Side-chain substitutions in a minibinder against a sigma factor-like DNA-binding protein

The target was a sigma factor-like helix-turn-helix DNA-binding protein from an uncultured Clostridium sp., possibly a single domain of it: MSKSGLSYTSGFMIGSMSNRKKIEESLYFSGVDKLDLLLDIDLLLMEAKLTERQKEVVALYFFNQCTQEEVSEVLRISQQAVLDHIKKTKTKIQKVIDVWRGKDEQYNR

The starting design was a 71-residue minibinder: PSLLTKIYRVLMRFQVKNGFRIGPPMTPKEAIRVVQRAIERGFSEEEALELLEEILNADPETRKKIIKELN

The two are predicted to dock like this:
């Protein structure tokens, strides 16, 4: 994945999900680098091959910043199940980021 | 389930259906405000949630028009 110069750690990408609305609003002032970030978040989530439940957790927990208790109420599952889904989702995201970093290192050699 | 829980469910279903694309839905605060405003205008809770879903699925210009009319 060709990068615009941003460092894509798992923490940065997850944090950017929570700020998506603000990033979209700032496109008028910051230009194409932020558009690339938003598109890369979309690609990241598509490549992570999340289950339907994991997609619901992404929407509620990462994008909408619901607490784990709120997620458990919306999805009607236990808070422990929510935590398990969050952990598995983060692992899938990290695996995609690791692949992207491996491709970048191969290209730079 | 609480009204807040139902609002989050509407937002979540929209976000999952649309693949988290650029061209935003609402923030949770904006969605809560839409539902509250609709209820002030005499909508039932179910009617307000249906209106929220309609607004989310509308194109950006129609969405702005509906929200303006609620205010």

The site was largely helical. The binder's first helix lay against target residues K55, E56, A59, L60, N64, C66 and V74, and the following loop reached target K21, E24, L38, L45, V58 and F63. All structures were predictions, and every outcome was computed from their interfaces rather than measured. Each trial was compared with the reference, the best design up to that point, initially the starting design.

Trial 1 made the substitution F20Y in the binder's loop, where phenylalanine packed against target L45, K55, V58, A59 and F63. The modelled interface deteriorated, and the variant could not be placed with confidence. The added hydroxyl may have lacked room or a hydrogen-bonding partner in this mostly nonpolar patch.

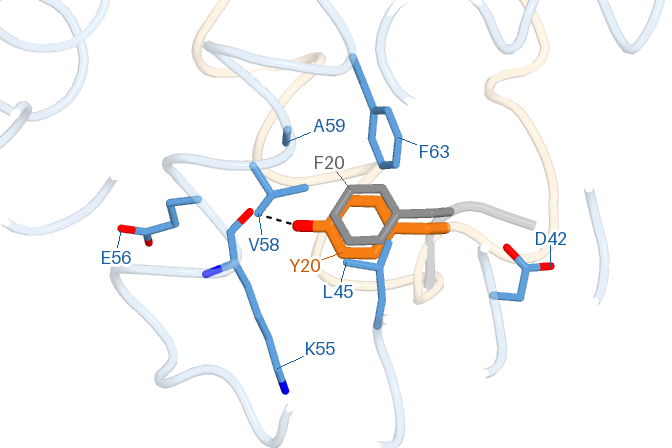
F20Y near target L45, V58 and F63, with the old side chain gray, the new one orange and target residues blue. Here and below, any dashes link polar atoms that lie close in one sampled model; the text counts only contacts that most of the models share.

Trial 2 introduced P24I at a loop proline that only grazed target K21. Predicted affinity was essentially unchanged, and the reference was retained. Isoleucine packed against target F63, but any benefit may have been offset by the loss of proline's backbone rigidity.

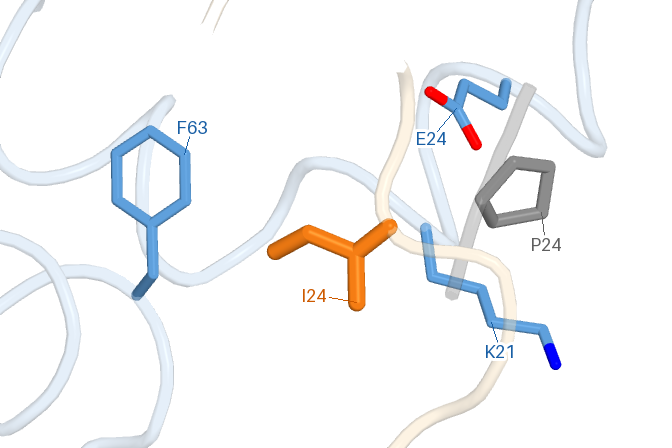
P24I with target K21, E24 and F63.

Trial 3 tested M12I in the first helix, where methionine rested on target E56, A59 and L60. The substitution was predicted to destabilize the complex severely, and no reliable binding mode emerged. Isoleucine is also hydrophobic, but it is shorter and branches next to the backbone, so it probably could not follow methionine's path across the surface.

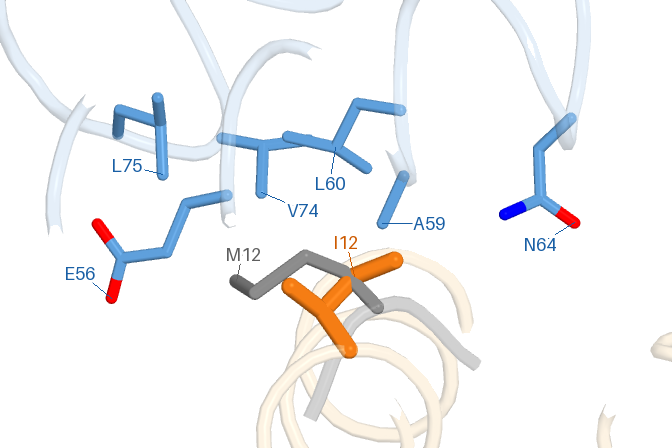
M12I with target E56, A59 and L60.

Trial 4 combined R9H and I22Y. Binder R9 packed on target V74 and hydrogen-bonded to its backbone while lying near the like-charged target R76; binder I22, in the loop, packed on target L38. Predicted affinity increased, and both substitutions entered the reference. H9 kept the V74 packing but lost the hydrogen bond and the close approach of positive charges, while Y22 only brushed target R20, E24 and D42. Relief of repulsion may have helped, but neither substitution was tested alone.

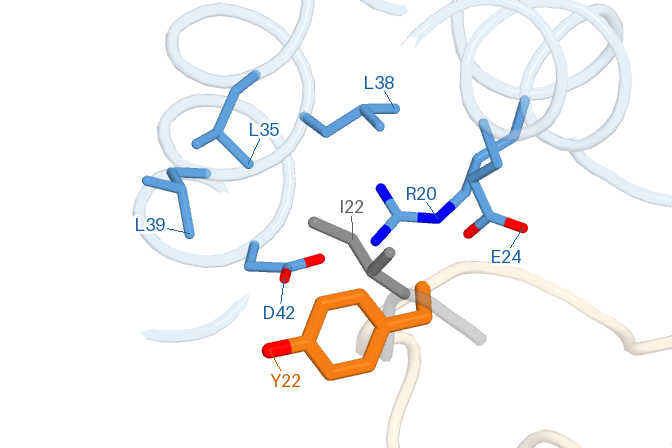
I22Y with target R20, E24, L38 and D42.

Trial 5 paired L11P with Q15E in the first helix. L11 had minimal contact with target N64, whereas Q15 hydrogen-bonded to N64 and packed on target A59. The modelled interface deteriorated sharply, leaving the binder's position uncertain. Proline tends to break helices, and glutamate lacks glutamine's hydrogen-bond donor, so either could have been responsible.

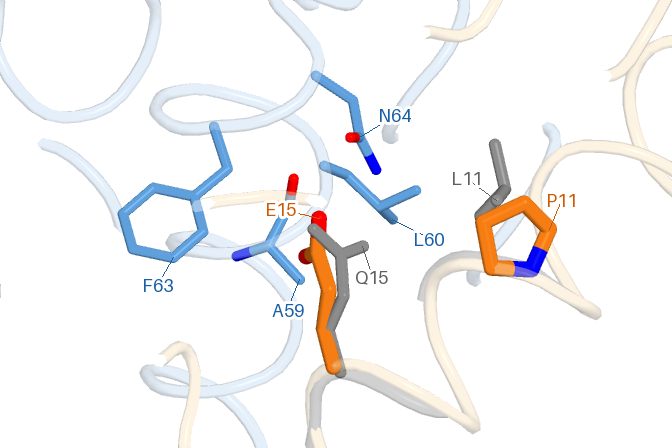
Q15E and L11P, superposed on the reference pose, near target A59 and N64.

Trial 6 made Q15Y alone, at the same glutamine that engaged target A59 and N64. A large decrease in predicted affinity followed, with no dependable pose. The rigid ring probably could not reproduce the amide's hydrogen bond and may have crowded the site.

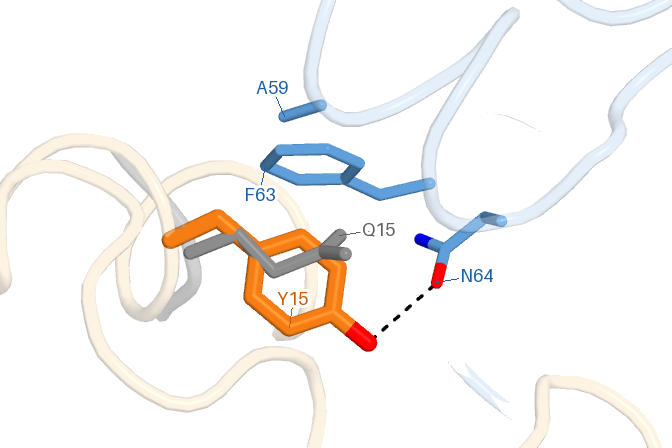
Q15Y with target A59, F63 and N64.

In trial 7, F20N replaced the phenylalanine lying against target L45, K55, V58, A59 and F63. This was predicted to destabilize the complex greatly, and the binder found no convincing placement. A small polar amide would leave the patch poorly covered and be costly to bury.

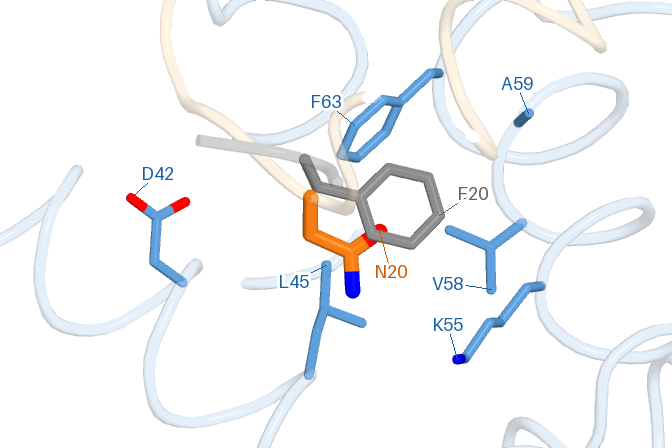
F20N, superposed on the reference pose, near target L45, V58 and F63.

Trial 8 repeated M12I, now alongside H9 and Y22, with methionine still contacting target E56, A59 and L60. Predicted affinity again fell steeply, and the pose was unresolved. The apparent mismatch in side-chain shape thus persisted in both backgrounds.

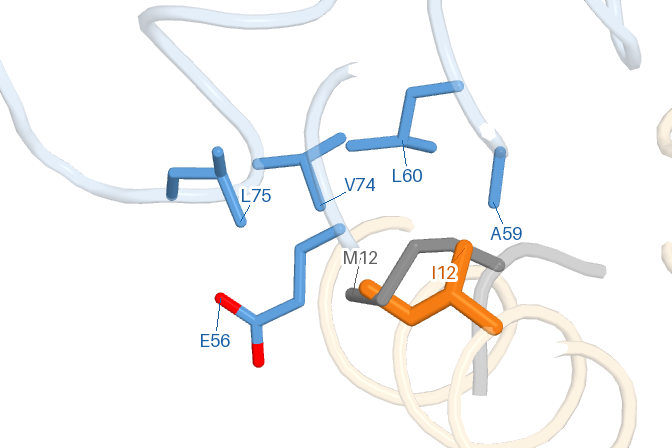
M12I with target E56, A59, L60 and V74.

Trial 9 placed lysine at that methionine's position against target E56, A59 and L60, giving M12K. The modelled interface deteriorated drastically, with no trustworthy arrangement of the chains. Lysine is unbranched and might have paired with E56, but its charge was probably unwelcome beside A59 and L60. Together with M12I, this suggested a need for both methionine's shape and its nonpolar character.

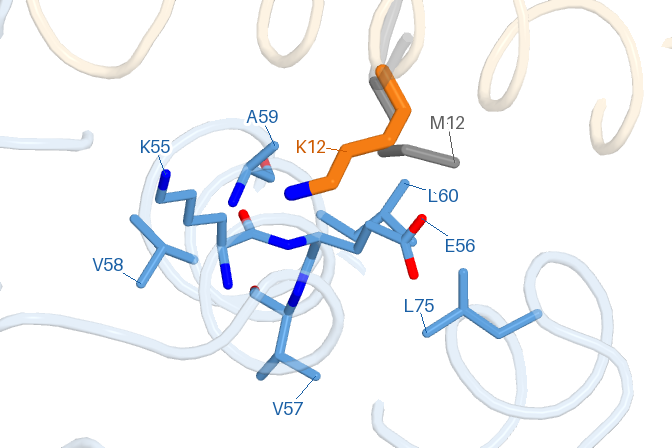
M12K, superposed on the reference pose, near target E56, A59 and L60.

Trial 10 examined F20L, again at the ring that packed on target L45, K55, V58, A59 and F63. The substitution was predicted to stabilize the complex and was carried forward. Leucine gave up L45, kept the remaining packing and formed a hydrogen bond from its backbone to target R20. Since tyrosine and asparagine had both fared worse than phenylalanine, the patch appeared to favor a purely nonpolar group, and a smaller one may have let the loop settle better.

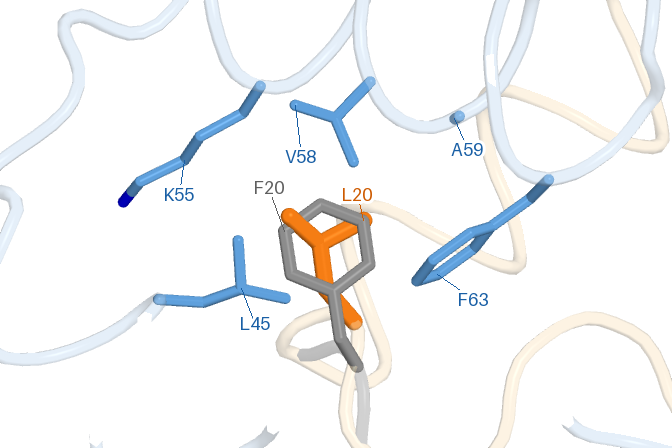
F20L with target L45, K55, V58, A59 and F63.

Trial 11 introduced E30P in the binder's second helix, at a glutamate in marginal contact with target K21. Predicted affinity decreased greatly, and the docking became uncertain. So slight a contact hardly explained the result; proline may instead have distorted the helix or the loop leading into it.

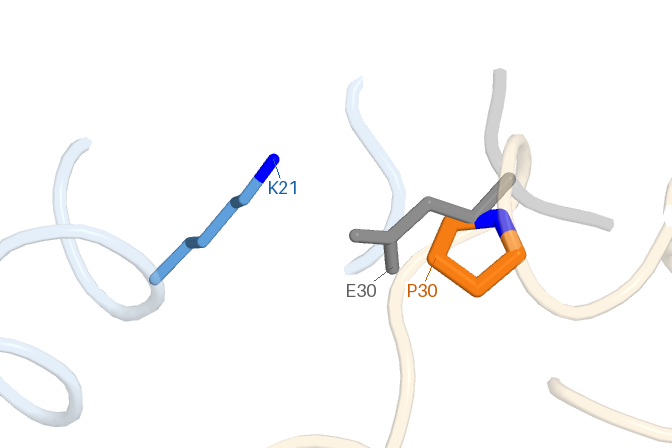
E30P with target K21.

Trial 12 combined M12V and Q15S, altering the methionine on target E56, A59 and L60 and the glutamine on target A59 and N64. The pair was predicted to be strongly destabilizing, and no credible pose remained. Both replacements were probably too short to reach the original partners, although their effects could not be separated.

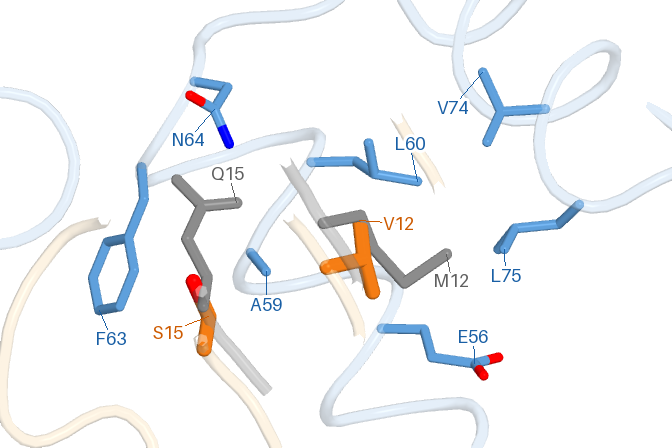
M12V and Q15S with target E56, A59, L60 and N64.

In trial 13, M26W replaced a loop methionine that scarcely reached target K21. The modelled interface deteriorated severely and could no longer be defined reliably. The contacts offered no explanation, though the bulky indole might have disturbed the loop's own packing.

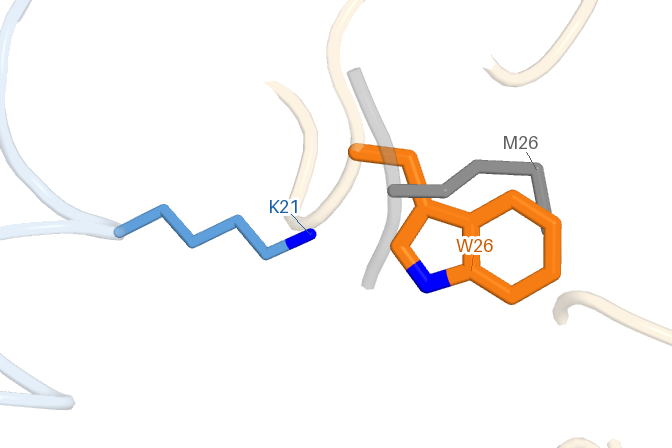
M26W, superposed on the reference pose, near target K21.

Trial 14 paired L11E with R21N. Binder L11 lay at the fringe of target N64, while binder R21 packed against target D42 and formed a salt bridge with it. Predicted affinity dropped sharply, with no well-defined pose. Neutral asparagine could not keep the salt bridge, but a charge at position 11 may also have unsettled the binder's fold, so the cause remained open.

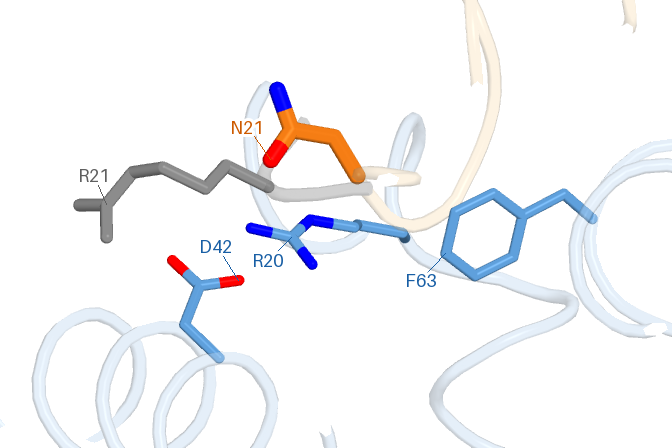
R21N, superposed on the reference pose, near target R20, D42 and F63.

Trial 15 tested V16Q in the first helix, where valine packed on target K55 and E56. The complex was predicted to be far less stable, and the binder's placement was unreliable. Although both partners are charged, valine probably rested on their nonpolar stems, a role poorly suited to a longer, polar side chain.

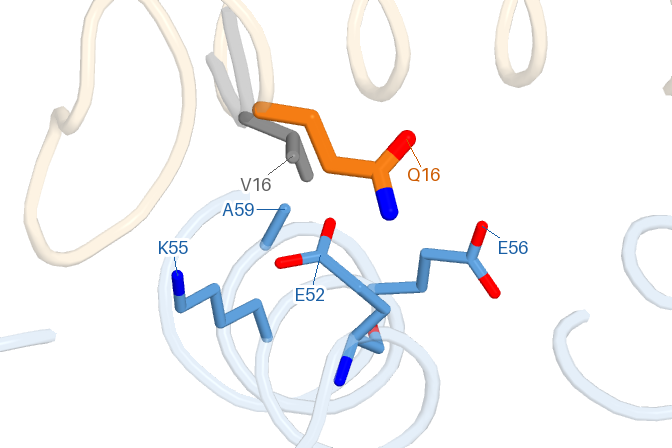
V16Q, superposed on the reference pose, near target K55 and E56.

Trial 16 made G23P at a loop glycine that lightly touched target R20. The modelled interface improved, and this variant became the reference. P23 packed on target L38, and the neighboring binder P24 gained packing on target R20 and F63 and a hydrogen bond from its backbone to R20. Proline probably both added nonpolar surface and restrained the loop in a shape that fitted the target.

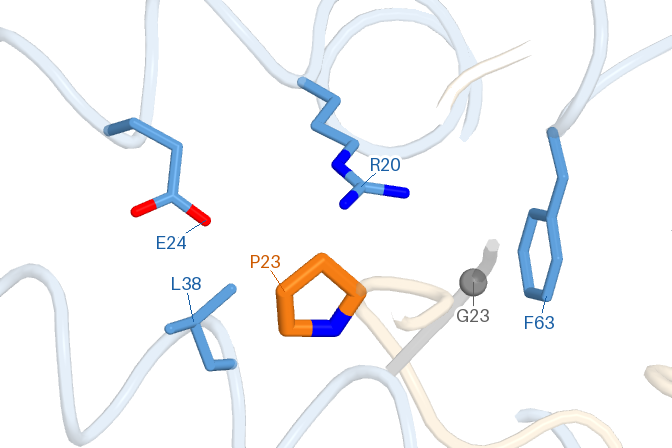
G23P with target R20, L38 and F63.

Trial 17 introduced Y22E. By this stage the tyrosine packed on target M17, R20, I23, L38, I41 and F63 and hydrogen-bonded to the backbone of target S16 and M17, while its own backbone bonded to target D42. Predicted affinity decreased drastically, and no pose could be trusted. Glutamate would remove the ring from a largely hydrophobic pocket and bring a negative charge near D42.

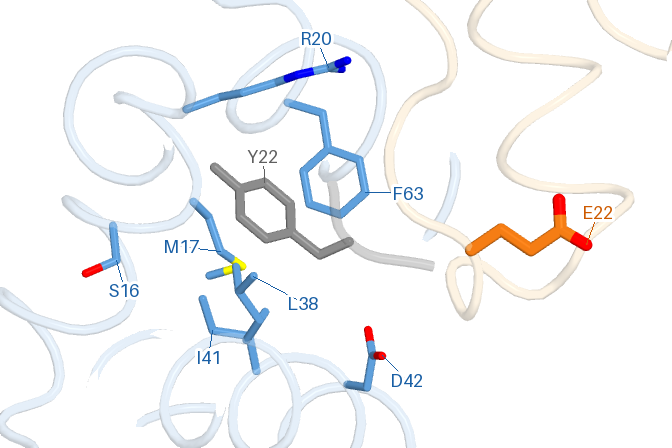
Y22E, superposed on the reference pose, near target M17, L38, I41 and F63.

Trial 18 combined L4H and P28E. L4, in the first helix, made only glancing contact with target E70, and P28, in the second, packed on target N64. Together they were predicted to destabilize the complex greatly, leaving its geometry in doubt. Loss of the proline's packing or a disturbance of the binder's fold could each account for this.

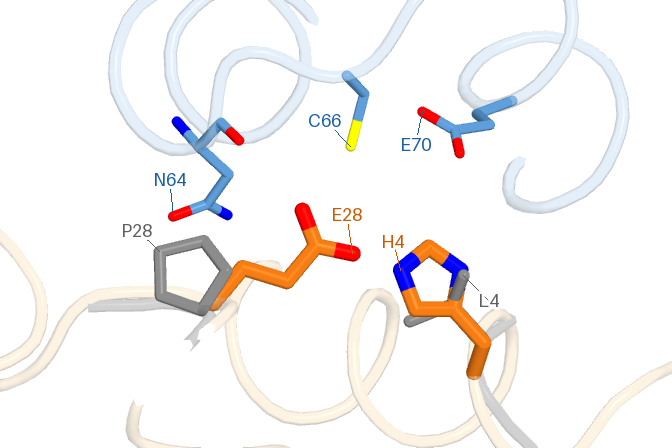
P28E and L4H, superposed on the reference pose, near target N64, C66 and E70.

Trial 19 made P24V at the proline that now packed on target R20 and F63 and bonded to R20 through its backbone. The modelled interface deteriorated sharply. Valine merely skimmed target R20 and E24, and binder Y22 lost its hydrogen bond to target S16 and its packing on target M17 and I41. Binder L20 gained a backbone bond to R20 and binder R21 packed on target D42, without compensating. Since P24I had been neutral earlier, P24 probably became important only once the loop had adopted its later shape.

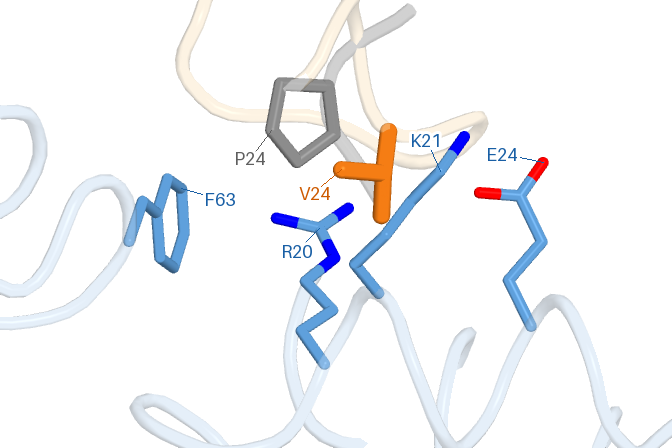
P24V with target R20, E24 and F63.

The best design overall came from trial 16 and carried R9H, F20L, I22Y and G23P. Its interface was modelled with confidence, and its predicted affinity was far higher than that of the starting design.

Final sequence: PSLLTKIYHVLMRFQVKNGLRYPPPMTPKEAIRVVQRAIERGFSEEEALELLEEILNADPETRKKIIKELN

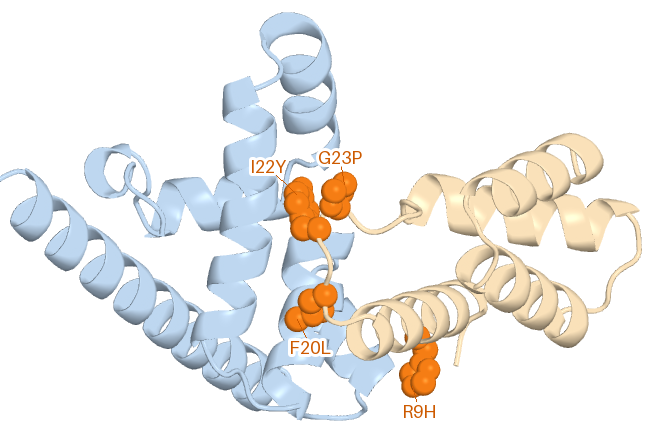
The final complex, with the target pale blue, the binder pale orange and side chains differing from the start as orange spheres.

For this target, the predictions favored a helix and an adjoining loop working together. On the binder's helix they favored flexible, nonpolar M12 against target E56, A59 and L60, compact V16 against target K55 and E56, and the amide of Q15 bonded to target N64. Binder T5 and H9 covered target V74, and binder Y8 and P28 met target N64, although their individual contributions were not isolated.

In the loop, the predictions favored a medium-sized hydrophobic residue at position 20, leucine being the best tried, against target V58, A59 and F63. Position 22 suited tyrosine, with its ring among target M17, I23, L38, I41 and F63 and its hydroxyl able to reach the target backbone. Prolines at 23 and 24 appeared to hold this arrangement against target L38, R20 and F63.

The predictions disfavored branching or charge at position 12, polar groups at 16 and 20, a bulky ring at 15, an acid at 22, and proline within the helices at the positions tried. E30P and M26W also indicated that residues with little target contact were not necessarily free to change.